The site on shikimate kinase posed a problem of mixed chemistry. Charged side chains, both acidic and basic, lay among nonpolar patches on its helices and loops, so a binder had to cover the greasy surfaces without leaving nearby charges unpartnered. All structures and binding changes described here were computed, not measured in the lab.

Target sequence: MIYLIGPMASGKSTVGRSLATALSTSFADSDAAVVAHHGTIPEIFAAHGEQHFRDLEVQALSRLRTGVVATGGGAVLREENQQLLSRGTVVYLELSPQGAAERIKADSNRPLLAGDEALTVWASVYEKRRPIYEMLADVHVRVDGKSVLQIVEEILPQLNQL

Starting minibinder, 87 residues: QEETDSEFFARIVRENFPEVVDFLKKNYGPFFKKHGISDDELEEMLRRMAGKSEDSEEAFKRLFSDFDSDDFFELFALLMQLEKKQR

The two are predicted to dock like this:
């Protein structure tokens, strides 16, 4: 099991899908795994709240047994998930606030963090989570300014050294 | 806790209407345009959502139809910050 962790906009799903292809293994996204059993993300948030989603996220991750898994940015906040992830190989995709702003500006198909307030909140959330990401990481890659291919090529040699 | 996330959002919209409209245009404008939601339609959807109609949950789901969990957590963090500034 290989788990990708890191903040919003770090490319967990995109990198994870490419990494799974390079390793000839399966790819799963934890949000997609929740959706498979519990309805769409907007439906869940419309009818419930954060803690309910976190409970579903724990359940969804616990069912995944093989491949590369992209996790939600806050999945690491639950101790159940920290224990689960530590049994596999954890790849941490580090992204700076400046790198996040650049990626979001370049991606016209996703919600934008265009305002100074939005980027400040993104950074504040990330700074609180950073010690957890660093504690869990077996492989640590800074993704600022890098293509998906460059990131995967940095990950692969480090996986071989484990 | 009695308040769902759509109820929280509707309350923030009701209590801070001009600020929320401006906030969503500034932070999510290209997303709404991609999904065919004009500025006028966005404002109308928010007004309907703030009204205590059963359509508020459907408006919420329509407005944020392609959001993933990280998008929602970022949105709600920003809304909480906006609410604190209005106090």
């Amino acid at each position: 099991m290989i788990y990708l962790i890191g903040p919003m906009a770090s490319g967990k799903s995109t990198v994870g899908r490419s990494l799974a292809t390079a390793l000839s293994t399966s790819f799963a996204d934890s949000d997609a795994a929740v959706v498979a059993h519990h309805g769409t993300i907007p439906e869940i948030f419309a009818a419930h709240g954060e803690q309910h989603f976190r409970d579903l996220e724990v359940q969804a991750l616990s069912r995944l047994r093989t491949g590369v898994v992209a996790t939600g940015g806050g999945a690491v906040l639950r101790e159940e998930n920290q224990q689960l992830l530590s049994r596999g190989t954890v790849v941490y995709l580090e992204l700076s606030p400046q790198g996040a702003a650049e990626r979001i500006k370049a991606d016209s198909n996703r919600p934008l963090l265009a305002g100074d307030e939005a980027l400040t909140v993104w950074a504040s959330v990330y700074e609180k989570r950073r010690p957890i990401y660093e504690m869990l990481a077996d492989v640590h890659v800074r993704v600022d300014g890098k293509s998906v291919l460059q990131i995967v090529e940095e990950i692969l040699p480090q996986l071989n050294q484990l | 806790q009695e308040e769902t996330d759509s109820e929280f959002f509707a309350r923030i919209v009701r209590e801070n209407f001009p600020e929320v409209v401006d906030f969503l245009k500034k932070n999510y404008g290209p997303f709404f345009k991609k999904h065919g939601i004009s500025d006028d339609e966005l404002e109308e959807m928010l007004r309907r959502m703030a009204g205590k109609s059963e359509d508020s949950e459907e408006a919420f789901k329509r407005l944020f139809s392609d959001f993933d969990s990280d998008d929602f957590f970022e949105l709600f963090a920003l809304l909480m910050q906006l609410e604190k500034k209005q106090r």

Each variant carried replacements in the binder and was compared with the parent, the best design up to that point.

## Variant 1: N27E and E74I

Binder N27, in helix 2, only grazed the target stretch from L112 to A118. Binder E74, in helix 5, lay against target M8, L113 and W122. According to the prediction, the two replacements made the binder better at holding the target, and this variant became the parent.

I74 packed on target L112, V121 and V125. E27 rested on target G115 and hydrogen-bonded to the backbone of A118, although it came close to the like charge of target E117. A carboxylate is costly to bury among nonpolar groups, so isoleucine plausibly suited position 74 better, but this variant could not separate the two effects.

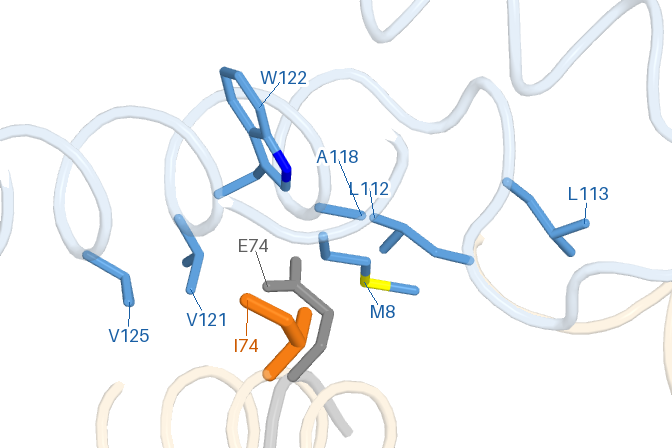
E74I is shown near target M8, L112, V121, W122 and V125, with the old side chain gray, the new one orange and the target's residues blue. The close-ups each come from a single predicted structure, whose polar contacts are dashed; the text counts only contacts that most of the models share.

## Variant 2: D71E and F73E

In helix 5, binder D71 touched target P111, while F73 lay against target E50, V125 and R129. The model indicated that the pair strengthened the interface, and both replacements were carried forward.

E71 formed a salt bridge with target R110 and packed on L112. E73 bridged to target R54 and R129, despite the nearby acidic E50. Binder D66 also gained a salt bridge to target R110, while binder D68 and D70 lost theirs to R110 and R129, respectively. A carboxylate probably matched the two arginines better than a phenyl ring had, and the extra methylene at 71 may have helped it reach its partner.

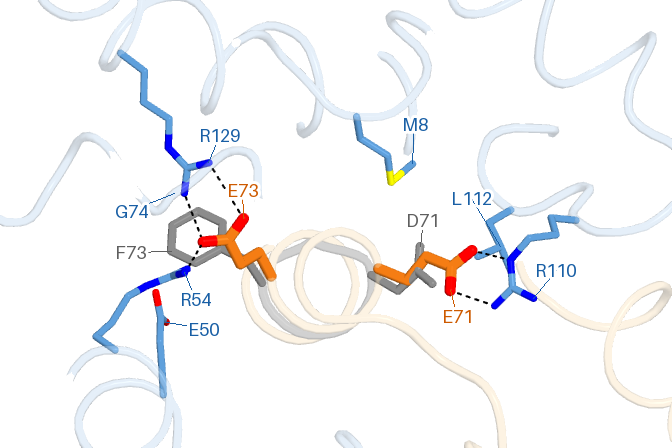
F73E and D71E are shown with target E50, R54, R110, L112 and R129.

## Variant 3: F67M and F72M

Binder F67, in the loop before helix 5, packed on target L112. Binder F72, within that helix, covered target I41, P42 and F45. With these replacements, the binder was expected to bind less avidly, and the parent was kept.

M67 made only glancing contacts, and M72 held target P42 and F45 but no longer I41. Binder T4 and D5 also lost contacts around target H48. Methionine preserved the nonpolar character, but a flexible chain may have filled these spaces less well than a broad, rigid ring.

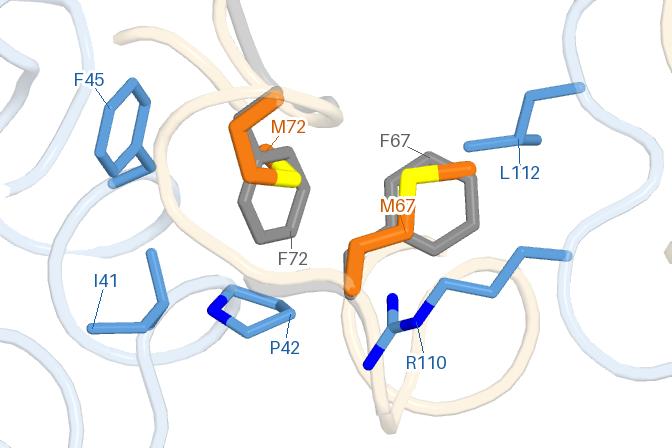
F72M and F67M are shown with target I41, P42, F45 and L112.

## Variant 4: F31Y, K61V and D68N

Binder F31, in helix 2, packed on target L112, and K61, in helix 4, lay against target E43 and A46. Binder D68, in the loop, sat near the like charge of target D31. This variant was predicted to bind more tightly, and it became the parent.

Y31 kept the contact with target L112, V61 packed on target P42 and E43, and N68 only brushed target D31, I41 and R110. Trading the acid for an amide likely relieved repulsion, while valine offered a compact nonpolar surface to the proline. No replacement could be credited individually.

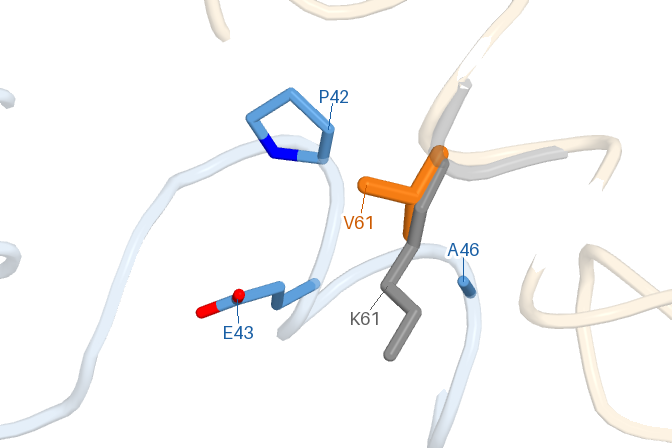
K61V is shown with target P42, E43 and A46.

## Variant 5: I74L and Q81A

Binder I74 packed on target V121, W122 and V125, and Q81, farther along helix 5, scarcely reached V121. Computed binding after the replacements was on par with that of the parent, which stayed in place.

L74 kept target V121 and W122, exchanging V125 for M8 and L113. A81 made no lasting contact. The patch appeared to accept either branched aliphatic side chain, and the glutamine had apparently contributed little.

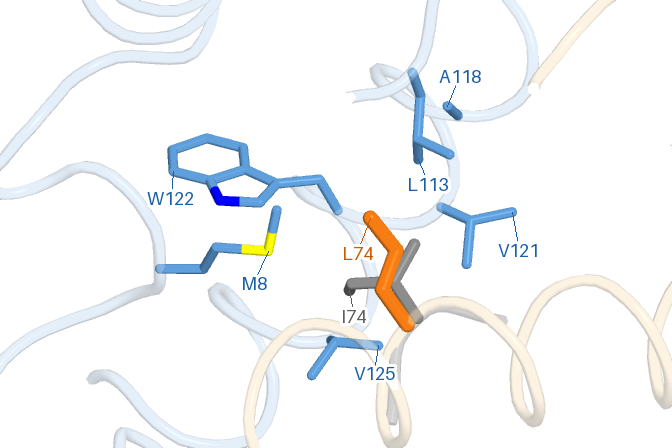
I74L is shown with target M8, L113, V121, W122 and V125.

## Variant 6: F23T, S69V and F72L

Binder F23, in helix 2, barely reached target E117. Binder S69, in helix 5, hydrogen-bonded to target D31 through both backbone and side chain, and packed on F45 and F53. Binder F72 covered target I41, P42 and F45. Introduced into the parent, the replacements produced a predicted loss in binding and were dropped.

V69 packed on target I41 and F53, but both hydrogen bonds to D31 were gone. L72 touched the same three residues as the ring had, and T23 had no steady partner. Losing the serine hydroxyl beside a carboxylate was a plausible cost, though the smaller side chain at 72 could also have mattered.

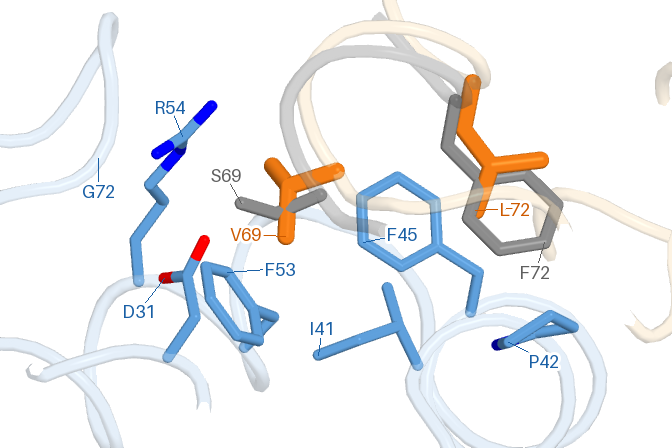
S69V and F72L are shown with target D31, I41, P42, F45 and F53.

## Variant 7: F67Y and N68F

In the binder's loop, F67 rested on target L112, and N68 lightly touched target D31, I41 and R110. According to the prediction, the pair made the binder far worse at holding the target, so the parent was retained.

The model could not place this variant reliably, leaving no contacts to interpret. A bulky ring between charged target groups, or a hydroxyl near the leucine, might have disturbed the loop, but both explanations were conjecture.

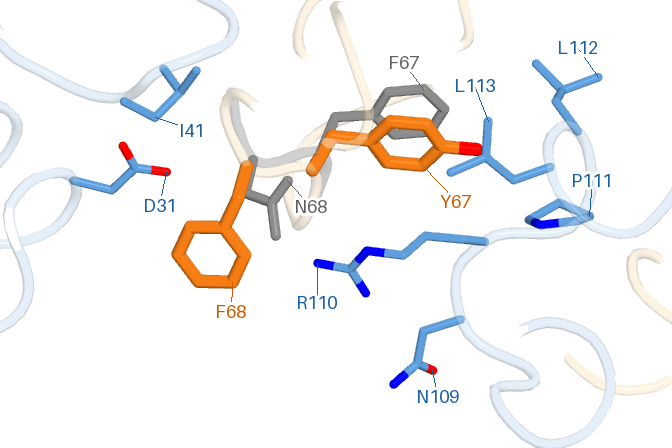
F67Y and N68F are shown with target D31, I41, R110 and L112.

## Variant 8: S6R and I74L

Binder S6, in helix 1, packed on target A46 and hydrogen-bonded to its backbone. Binder I74 lay on target V121, W122 and V125. The model indicated that the replacements left the interface about as strong as before, and they were not adopted.

R6 kept the packing and one hydrogen bond to target A46, while L74 repeated its contacts from variant 5. Binder T4 lost its hold on target A46, A47 and H48 with no evident net penalty, suggesting that this edge of the interface was forgiving.

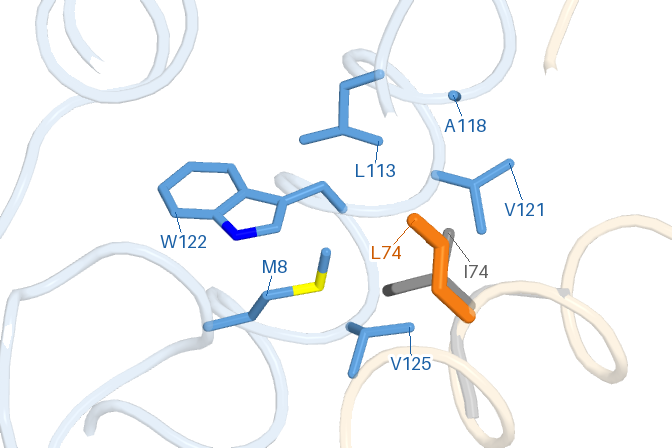
I74L is shown with target M8, L113, A118, V121, W122 and V125.

## Variant 9: E27N and Q81E

Binder E27 packed on target G115 and E117 and hydrogen-bonded to the backbones of E117 and A118, with its charge close to that of E117. Binder Q81 grazed target V121. With these replacements, the binder was expected to bind much as before, and the parent stood.

N27 made a backbone hydrogen bond to target A114, and E81 remained peripheral. Because restoring the original asparagine had no apparent cost, E74I seemed the likelier source of the predicted gain in variant 1, although the surrounding sequence had since changed.

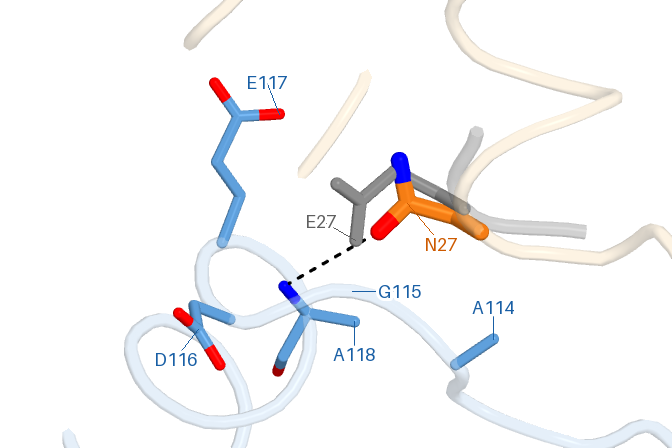
E27N is shown with target A114, G115, E117 and A118.

## Variant 10: Y31L, F72L and A77V

Binder Y31 packed on target L112, and F72 on target I41, P42 and F45. Binder A77, in helix 5, just reached target V121. This variant was predicted to bind more loosely and was set aside.

L31 had no steady contact, L72 kept the same three partners, and V77 packed on target V121. The added packing at 77 apparently did not make up for removing two aromatic rings, though the share of each replacement was unresolved.

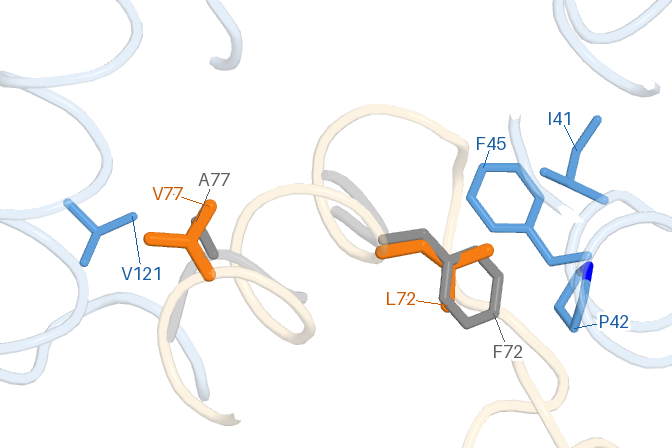
F72L and A77V are shown with target I41, P42, F45 and V121.

## Variant 11: F60Y and A77R

Binder F60, in helix 4, packed on target F45 and A46, while A77 had only slight contact with target V121. Computed binding after the replacements was worse than that of the parent, which was kept.

Y60 retained target A46 but lost F45, as did binder D5. R77 formed a salt bridge with target E50 and packed on V121 and V125, but also approached the positive R129. That repulsion, or reduced coverage of target F45, may have outweighed the new ion pair.

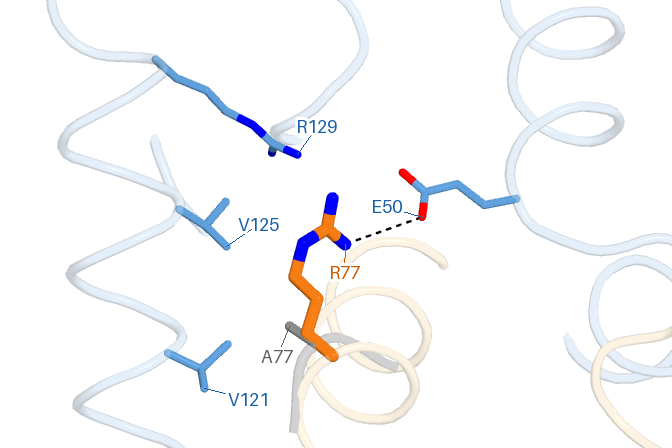
A77R is shown with target E50, V121, V125 and R129.

## Variant 12: D5R and Q81N

Binder D5, in helix 1, packed on target F45 and G49 and hydrogen-bonded to the backbones of H48 and E50. Binder Q81 skimmed target V121. Introduced into the parent, the pair produced no net change in predicted binding and was not carried forward.

R5 kept the contact with target F45 and the backbone bond to H48, and added a salt bridge with E50. N81 stayed marginal. An ion pair at the rim competes with water, which may explain why reversing the charge brought no evident benefit.

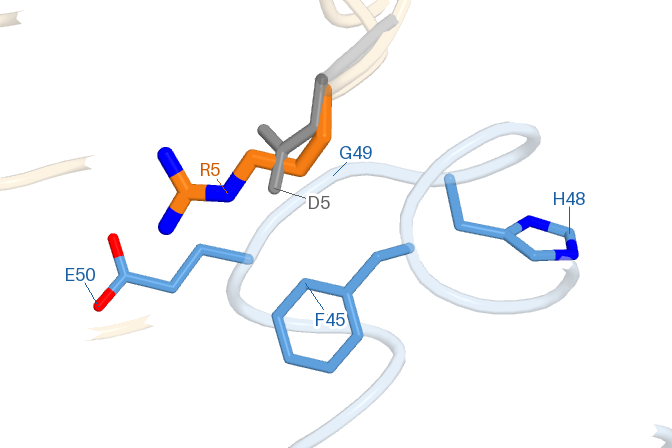
D5R is shown with target F45, H48, G49 and E50.

## Variant 13: E57R, F64Y and F72M

In helix 4, binder E57 lay against target A46 and A47, and F64 grazed target P42. Binder F72 covered target I41, P42 and F45. According to the prediction, the replacements made the binder far worse at holding the target, and none was kept.

R57 and Y64 touched the same residues as their predecessors. M72 again lost target I41, and binder T4 lost its contacts. These modest shifts did not explain the size of the drop.

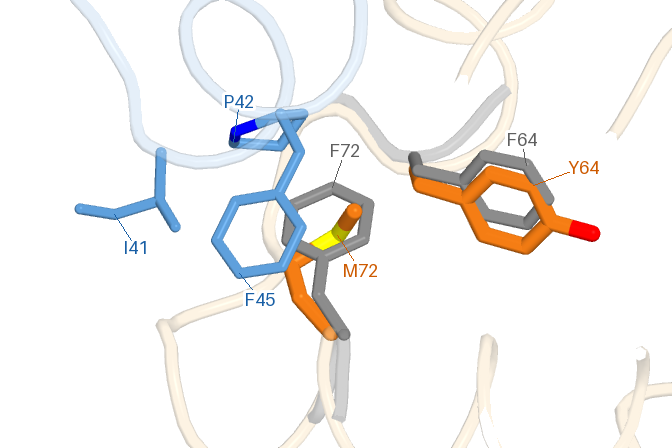
F72M and F64Y are shown with target I41, P42 and F45.

## Variant 14: F23L and F60M

Binder F23 lay at the fringe near target E117, and F60 packed on target F45 and A46. The model indicated that the pair left the strength of the interface essentially unchanged, and the parent remained.

L23 stayed at the fringe, and M60 kept both target partners. Position 60 therefore seemed to need nonpolar contact rather than a ring as such, since methionine preserved the packing on target F45 that tyrosine had lost.

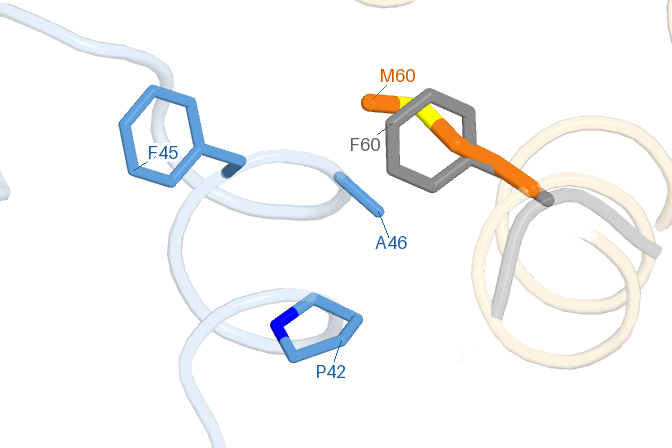
F60M is shown with target P42, F45 and A46.

## Variant 15: F23N, F60Y and F67M

Binder F23 barely met target E117, F60 rested on target F45 and A46, and F67 on target L112. With these replacements, the binder was expected to bind far less avidly, and they were discarded.

No dependable binding arrangement emerged. F60Y and F67M had each appeared in a variant predicted to be weaker, so their costs may have combined. Asparagine at 23 might also have disturbed the binder's own packing.

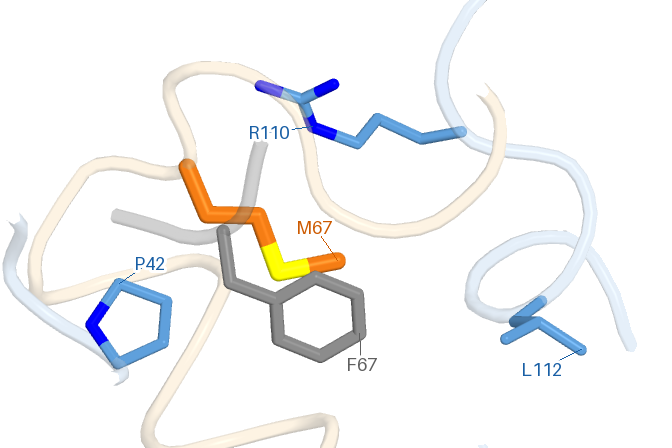
F67M is shown with target P42, R110 and L112.

## The resulting design

The best design overall was variant 4, which carried N27E, F31Y, K61V, D68N, D71E, F73E and E74I. Its predicted binding was far better than that of the starting design, and its interface was modelled with confidence.

Final sequence: QEETDSEFFARIVRENFPEVVDFLKKEYGPYFKKHGISDDELEEMLRRMAGKSEDSEEAFVRLFSDFNSDEFEILFALLMQLEKKQR

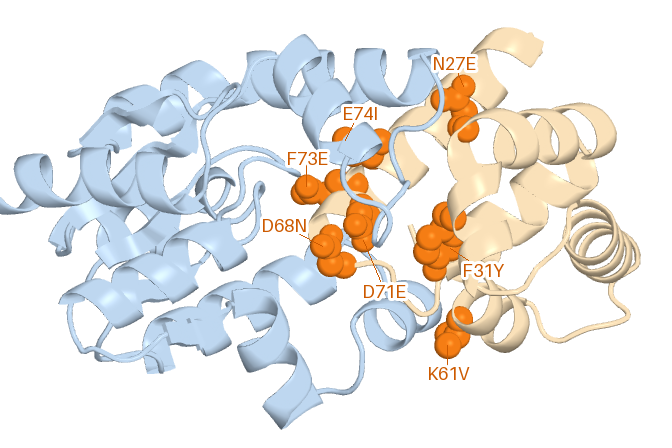
The whole final complex is shown with the target pale blue, the binder pale orange and the side chains that differ from the start as orange spheres.

## What the target wanted

The predictions favored a binder whose helix 5 and preceding loop matched the site patch by patch. On the polar side, binder S69 hydrogen-bonded to target D31, and acidic side chains met the target's cations: D70 with K12, D66 and E71 with R110, and E73 with R54 and R129. A small neutral residue appeared to suit binder position 68, beside target D31.

On the nonpolar side, the predictions favored isoleucine or leucine at binder position 74 against target V121 and W122, and phenylalanine or methionine at 60 against target F45 and A46. They also favored keeping binder F72 on target I41, P42 and F45, and binder F67 and an aromatic residue at 31 on target L112. Every variant that replaced F67 or F72 fared worse, although neither was changed alone. Binder positions 5, 6, 27 and 81 were tolerant of the replacements tried.

The features to avoid, all inferred from combined replacements, were an acid at binder position 74, an acid or bulky ring at 68, loss of the hydroxyl at 69, tyrosine at 60 and larger side chains at 77. Extra salt bridges to target E50 came with no predicted gain.